Student: The target is a DinB-like domain-containing protein from Bacillales.

Target sequence: MDSSSIMIDLLLIKYKADQKWTRKVIEQLSEEDIIWSPTPESNSIANLIAHISGAASYWFEAAYFGAPLIEDRSNEFEGGLQMSKEQALEISNKSYDCIIQVLEMMKADPKRLLEQPYLHYPTFNSALLNNQSTILEMLLHQFRHLPSHTGQIIYIAKMRKGSLMWDRNLIQHI

Starting minibinder: MGVYENEKGIRLWLYPLDKNLEFFAADIELEDGFLIDVKAKLKEDGTLKFKFDQPVEEELKEAIEKKMREVIKEVREAQ

Co-folded model of the target and the binder:
Amino acid sequence: MDSSSIMIDLLLIKYKADQKWTRKVIEQLSEEDIIWSPTPESNSIANLIAHISGAASYWFEAAYFGAPLIEDRSNEFEGGLQMSKEQALEISNKSYDCIIQVLEMMKADPKRLLEQPYLHYPTFNSALLNNQSTILEMLLHQFRHLPSHTGQIIYIAKMRKGSLMWDRNLIQHI
Amino acid sequence: MGVYENEKGIRLWLYPLDKNLEFFAADIELEDGFLIDVKAKLKEDGTLKFKFDQPVEEELKEAIEKKMREVIKEVREAQ
């Protein structure tokens, strides 16, 4: 098994764990907890889920496969985002499913890691714009970025609940 | 969209939030690896409104906004 395949397998384990972790946290929250912000300038759990969803959709589906459709994630901009508990569960789970599906497909062709992401707007190759990232760089950037938001979700949840009930499956896989 | 670098070596991981290209998000990667989240909305007057997830020194803020305006303008004109 080459280094690229091992890295993809490790990322799959970590994102599947984050998916379960996020679901377990949301299941413990009230509708009010999901939209609550620690300060007016801070993200709510709803905002963080929307952010994870937008990043997953763009960087994993669109950038890797060149998919032309981008779901409307404009609500990520708005403060005071409304989101039901059912929506939070659905959106977060779908976001991680998207990431997991892309990583599973990458296992069939790991050499793609050193290629550039598909670019929806090729005219940015003008002298004004410069896009030189690889898919590997994107994966590592996102693995630094997205799990940090899972951590923020958990911390906000602890602010609301005082403590959380944990599943042994989440703990034993880390 | 994609990854862009400005004249100060700041990297922007920039992407649209909607198919009409009216809302955007960016992860701003500083030279030392520090991350700032920025969101942008196209206003009715054609200018962009920015939201940063934390306070940002004014010179840095202006550099980030300048680069995001350049990229967003190019992307919108290309569709």

Tutor: All structures and binding outcomes here are predicted, not measured.

Student: The first step mutates the binder with L14Y, L21I and F23H. L14 grazes target W59, L21 rests on target Y121, and F23 lies against target S74 and F77. Does predicted binding get worse or better?

Tutor: Worse, most likely, so the starting design remains the parent. The variant has no reliable placement on the target, so contacts cannot show which mutation is responsible.

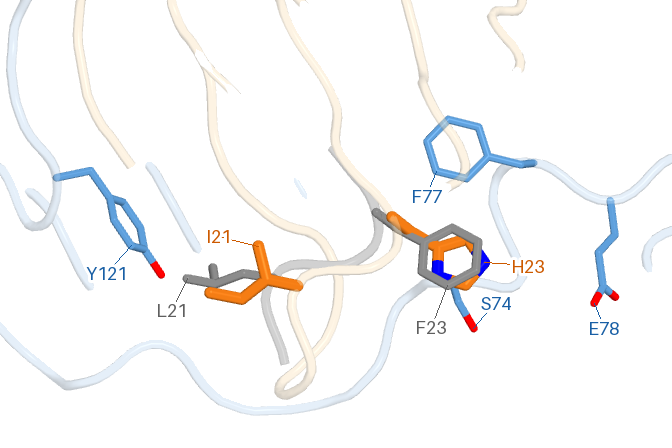
F23H and L21I near target S74, F77, E78 and Y121, with old side chains gray, new ones orange and target residues blue. Here and below, any dashes link polar atoms that lie close in one sampled model; only those that persist from model to model count as bonds in the text.

Student: On the binder's second strand, D27 hydrogen-bonds to target H141 and H145. Is D27W predicted to bind more strongly than the parent?

Tutor: No, weaker, with no dependable pose. A bulky ring probably cannot replace a small carboxylate beside these histidines.

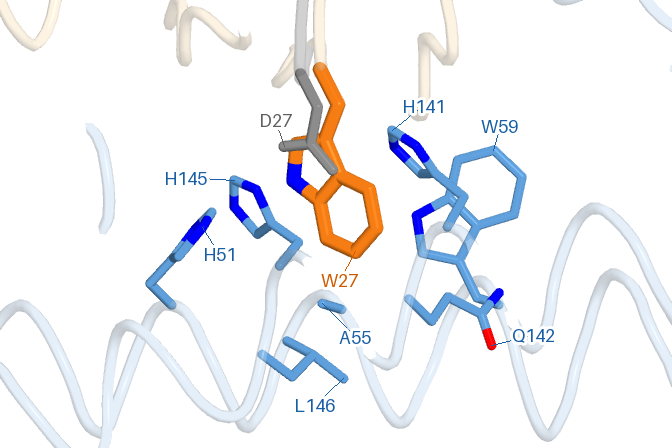
D27W near target W59, H141, Q142 and H145.

Student: Binder loop residue E5 only brushes target N130. Would E5K be preferred over the parent?

Tutor: No; neither is predicted to bind better, so E5 stays. The lysine finds no lasting partner, and binder V3 leaves target S133, suggesting this edge matters little.

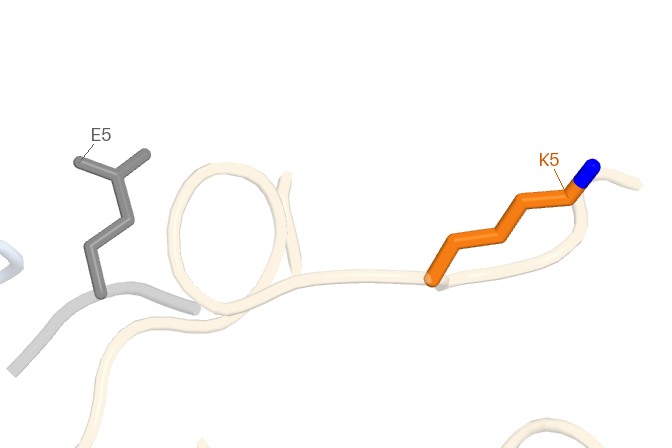
E5K, with the old binder laid onto the new pose and no target residue close enough to draw.

Student: Binder L14 grazes target W59, and E74, on the binder's helix, touches target F124. Do L14K and E74Q improve predicted affinity?

Tutor: No, it drops sharply. No trustworthy pose emerges, leaving the loss unexplained and the two effects inseparable.

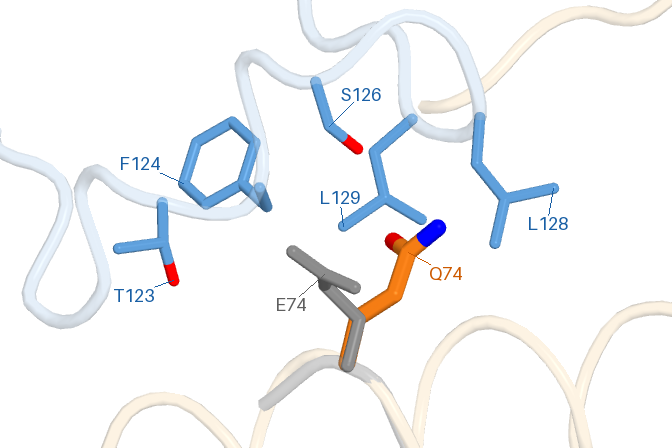
E74Q laid onto the parent's pose, near target T123, F124 and L128.

Student: D27E lengthens the binder's acid beside target H141 and H145. Is modelled binding worse or better?

Tutor: Better, most likely, and this becomes the parent. E27 hydrogen-bonds to target H141 and Q142 while still leaning on H145. The extra methylene seems to bring the same charge within reach of Q142.

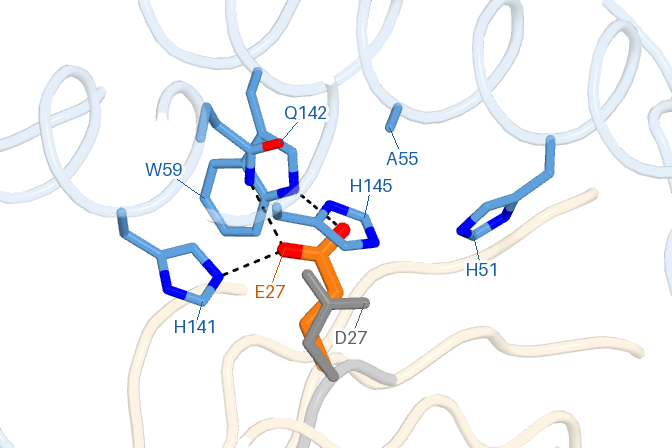
D27E near target H141, Q142 and H145.

Student: E27A removes that carboxylate, and E70M replaces a helix residue skimming target L128. Is this variant expected to be stronger?

Tutor: No, weaker. A27 hardly reaches target H141 and H145, M70 has no steady contact, and binder D37 loses a hydrogen bond to target H51. Losing the acid at 27 is the likelier cause, though it is not isolated.

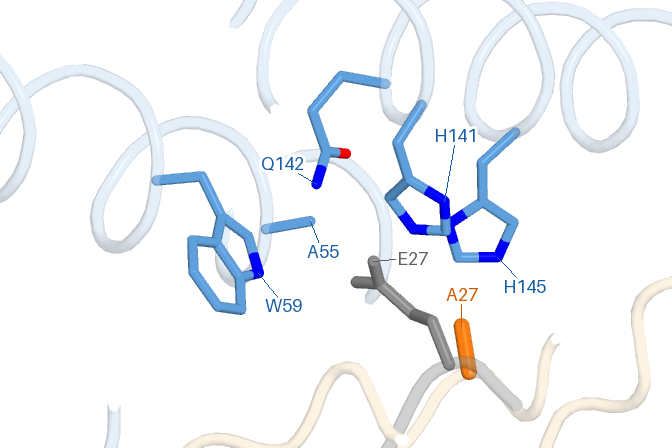
E27A near target H141, Q142 and H145.

Student: Y15, on the binder's first strand, lies against target A55, Y58 and W59, while binder E70 skims target L128. Would Y15R with E70K be preferred?

Tutor: Yes, it is predicted to bind better, and both carry forward. R15 runs along target G54, A55 and Y58, hydrogen-bonds to H51's side chain and backbone, and forms a salt bridge with E76. Binder K70 has no stable partner. Arginine's long stem and charged tip plausibly supply the gain, but the mutations are not separated.

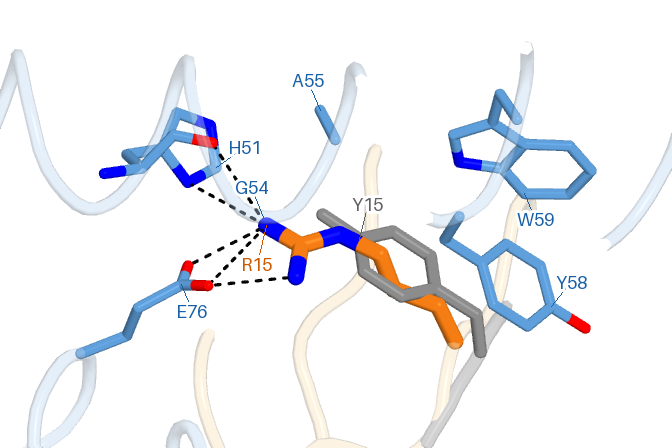
Y15R near target H51, A55, Y58 and E76.

Student: Binder P16 nestles against target Y58, L69 and Y121, and binder G33's backbone hydrogen-bonds to target R144. Do P16I and G33Q improve computed affinity?

Tutor: No, it drops. I16 keeps only Y121, Q33 loses its hold, and binder R15 loses its bond to target H51's backbone. Proline and glycine may support backbone shapes that suit this surface.

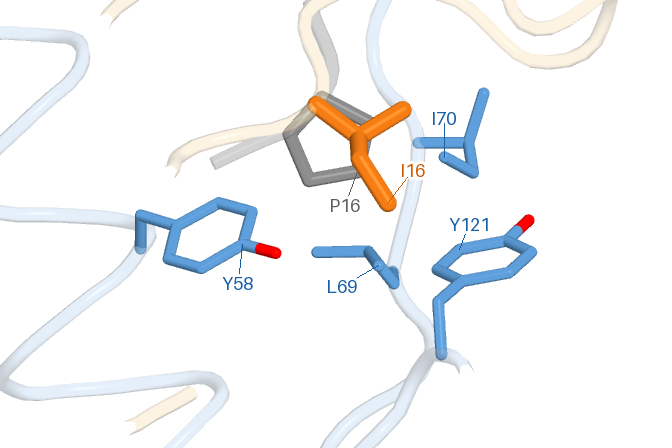
P16I near target Y58, L69 and Y121.

Student: Binder R15 links target H51 and E76. Binder E29 pairs with target R144, though near the like-charged E137. Is predicted binding worse or better with R15N and E29Y?

Tutor: Far worse, most likely, with no convincing pose. Each mutation removes a salt bridge, so either could contribute.

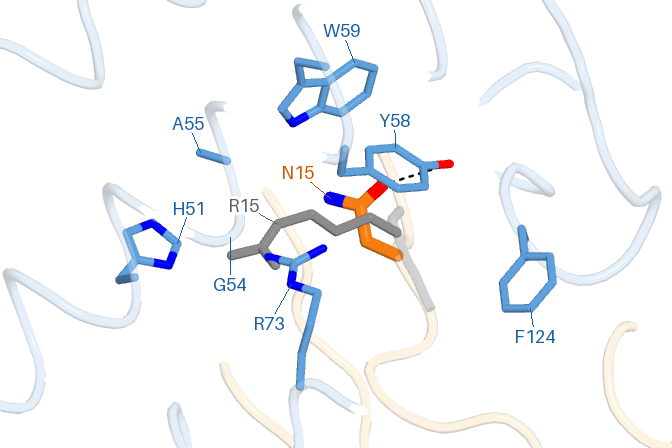
R15N near target H51, G54, A55 and Y58.

Student: Next come L17D, K51Q and K67N. Loop residue L17 touches target R73 and E76, bonding backbone to backbone with R73. Binder K51 rests on target F77 and bonds to its backbone; binder K67 has no regular partner. Is the variant predicted to be stronger?

Tutor: No, much weaker, and the binder shifts. D17 sits near target D72, Q51 merely grazes target E41, and N67 stays unengaged. Charge repulsion and the lost backbone bonds are plausible causes.

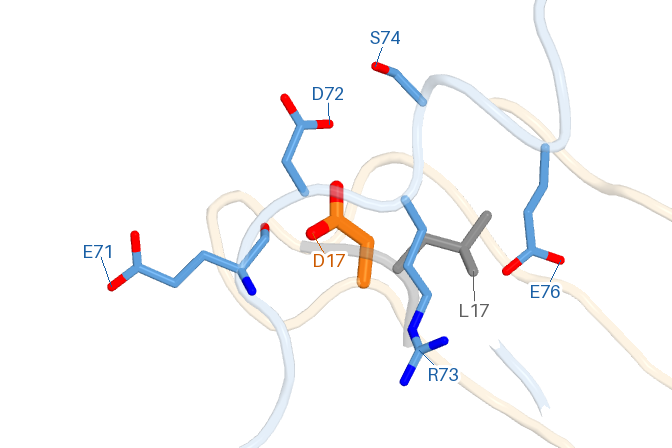
L17D near target D72, R73 and E76.

Student: Binder W13 fits among target W59, E137, M138 and H141, hydrogen-bonding to the last, while binder R15 holds target H51 and E76. Would W13F with R15Q be preferred?

Tutor: No, the parent is predicted to bind far better. F13 retains only target W59 and H141. Q15 touches target Y58 and bonds to R73, without the salt bridge. Both the smaller ring and the missing charge may matter.

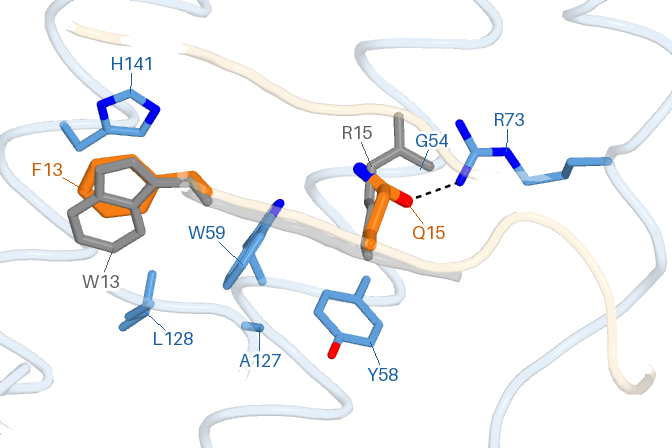
W13F and R15Q near target Y58, W59, R73 and H141.

Student: K39, on the binder's third strand, hydrogen-bonds to target H51 and touches E76 and F77. Binder E5 and L48 make no lasting contact. Do E5V, K39W and L48F improve expected affinity?

Tutor: Yes, it improves, and all three join the parent. W39 lies against target H51 and F77 and hydrogen-bonds to E76, while binder K51 gains a bond to target N43. An indole's broad face and NH donor seem suited here, although V5 and F48, still unengaged, could help indirectly.

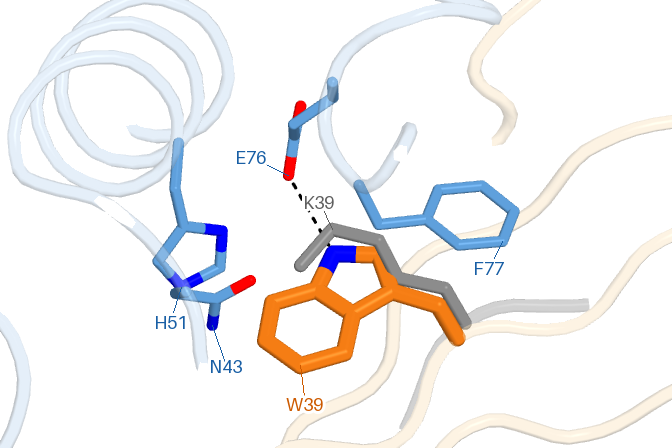
K39W near target N43, H51, E76 and F77.

Student: Binder A25 and K41 lightly touch target E76 and F77, respectively, and binder A78 sits on target P122. Do A25M, K41R and A78G make modelled binding worse or better?

Tutor: Much worse, most likely. M25 reaches target H51 and R41 settles on target F77, but G78 loses contact. Hydrogen bonds from binder D37 to target H51 and binder W39 to target E76 vanish. Methionine may crowd an already filled site.

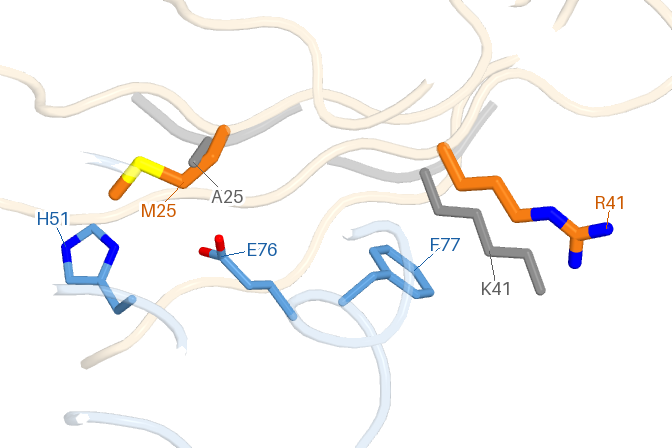
K41R and A25M near target H51, E76 and F77.

Student: Binder E74 now just brushes target P122. Is E74M predicted to be stronger?

Tutor: No, about equivalent, so the parent stays. M74 makes no persistent contact, suggesting a peripheral position.

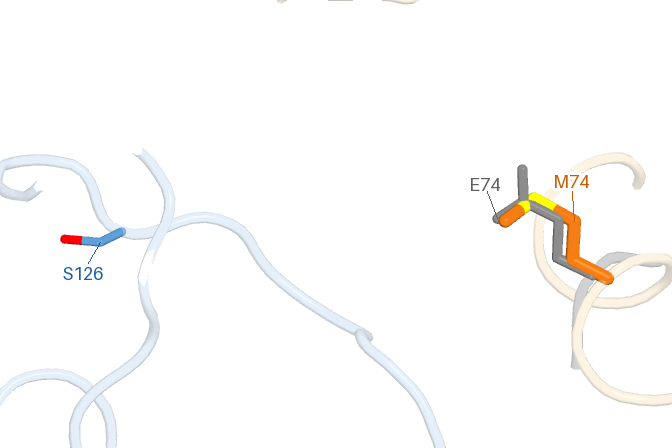
E74M near target S126.

Student: Binder W13 now also reaches target F124 and L128. Binder L17 touches target R73, E76 and F77, and binder V75 meets target Y121 and T123. Would W13N, L17D and V75L together be preferred?

Tutor: No, predicted binding strongly favors the parent. N13 touches target W59 and F124 and bonds to H141, D17 forms a salt bridge with target R73, and L75 keeps only target T123. These polar contacts apparently cannot repay the lost nonpolar packing.

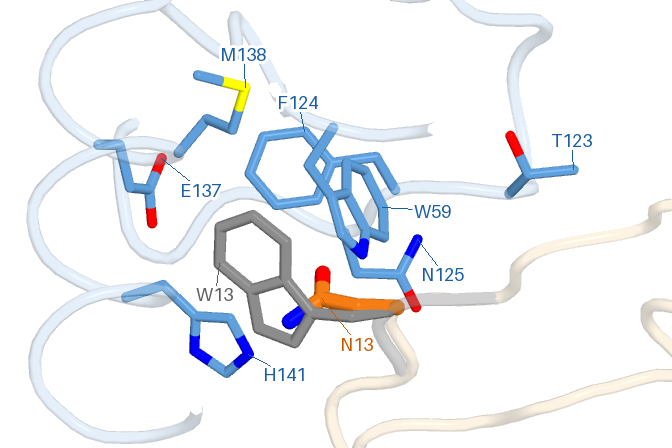
W13N near target W59, F124, M138 and H141.

Student: Binder D37 hydrogen-bonds to target H51, H145 and H149. Does D37N improve predicted affinity?

Tutor: No, it drops. N37 keeps the H51 and H145 bonds but loses H149, and binder K51 loses its bond to target N43. Since size hardly changes, this histidine cluster probably prefers a charged carboxylate to an amide.

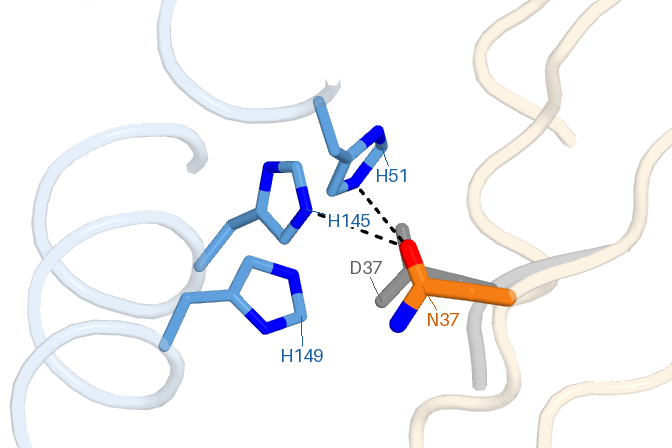
D37N near target H51, H145 and H149.

Student: Which design is best overall?

Tutor: The one carrying E5V, Y15R, D27E, K39W, L48F and E70K. It is predicted to bind far better than the start, with a confidently modelled interface.

Final sequence: MGVYVNEKGIRLWLRPLDKNLEFFAAEIELEDGFLIDVWAKLKEDGTFKFKFDQPVEEELKEAIEKKMRKVIKEVREAQ

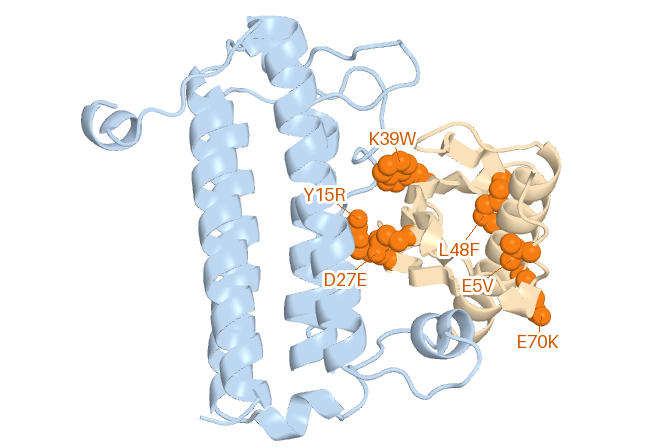
The final complex, with the target pale blue, the binder pale orange and side chains that differ from the start as orange spheres.

Student: What does this target want from a binder?

Tutor: The predictions favor acids facing its histidines: glutamate at binder position 27 and aspartate at 37, each supported by a single mutation. Combined mutations suggest, less directly, tryptophan at 13 against target W59 and M138, arginine at 15 between target H51 and E76, and tryptophan at 39 beside target F77. They also favor keeping the binder's P16, L17, F23, E29, G33 and K51.

Lone changes at binder positions 5 and 74 make little predicted difference. The predictions argue against a bulky ring at 27 or an amide at 37 and, more tentatively, against smaller residues at 13 or 15, aspartate at 17 and methionine at 25.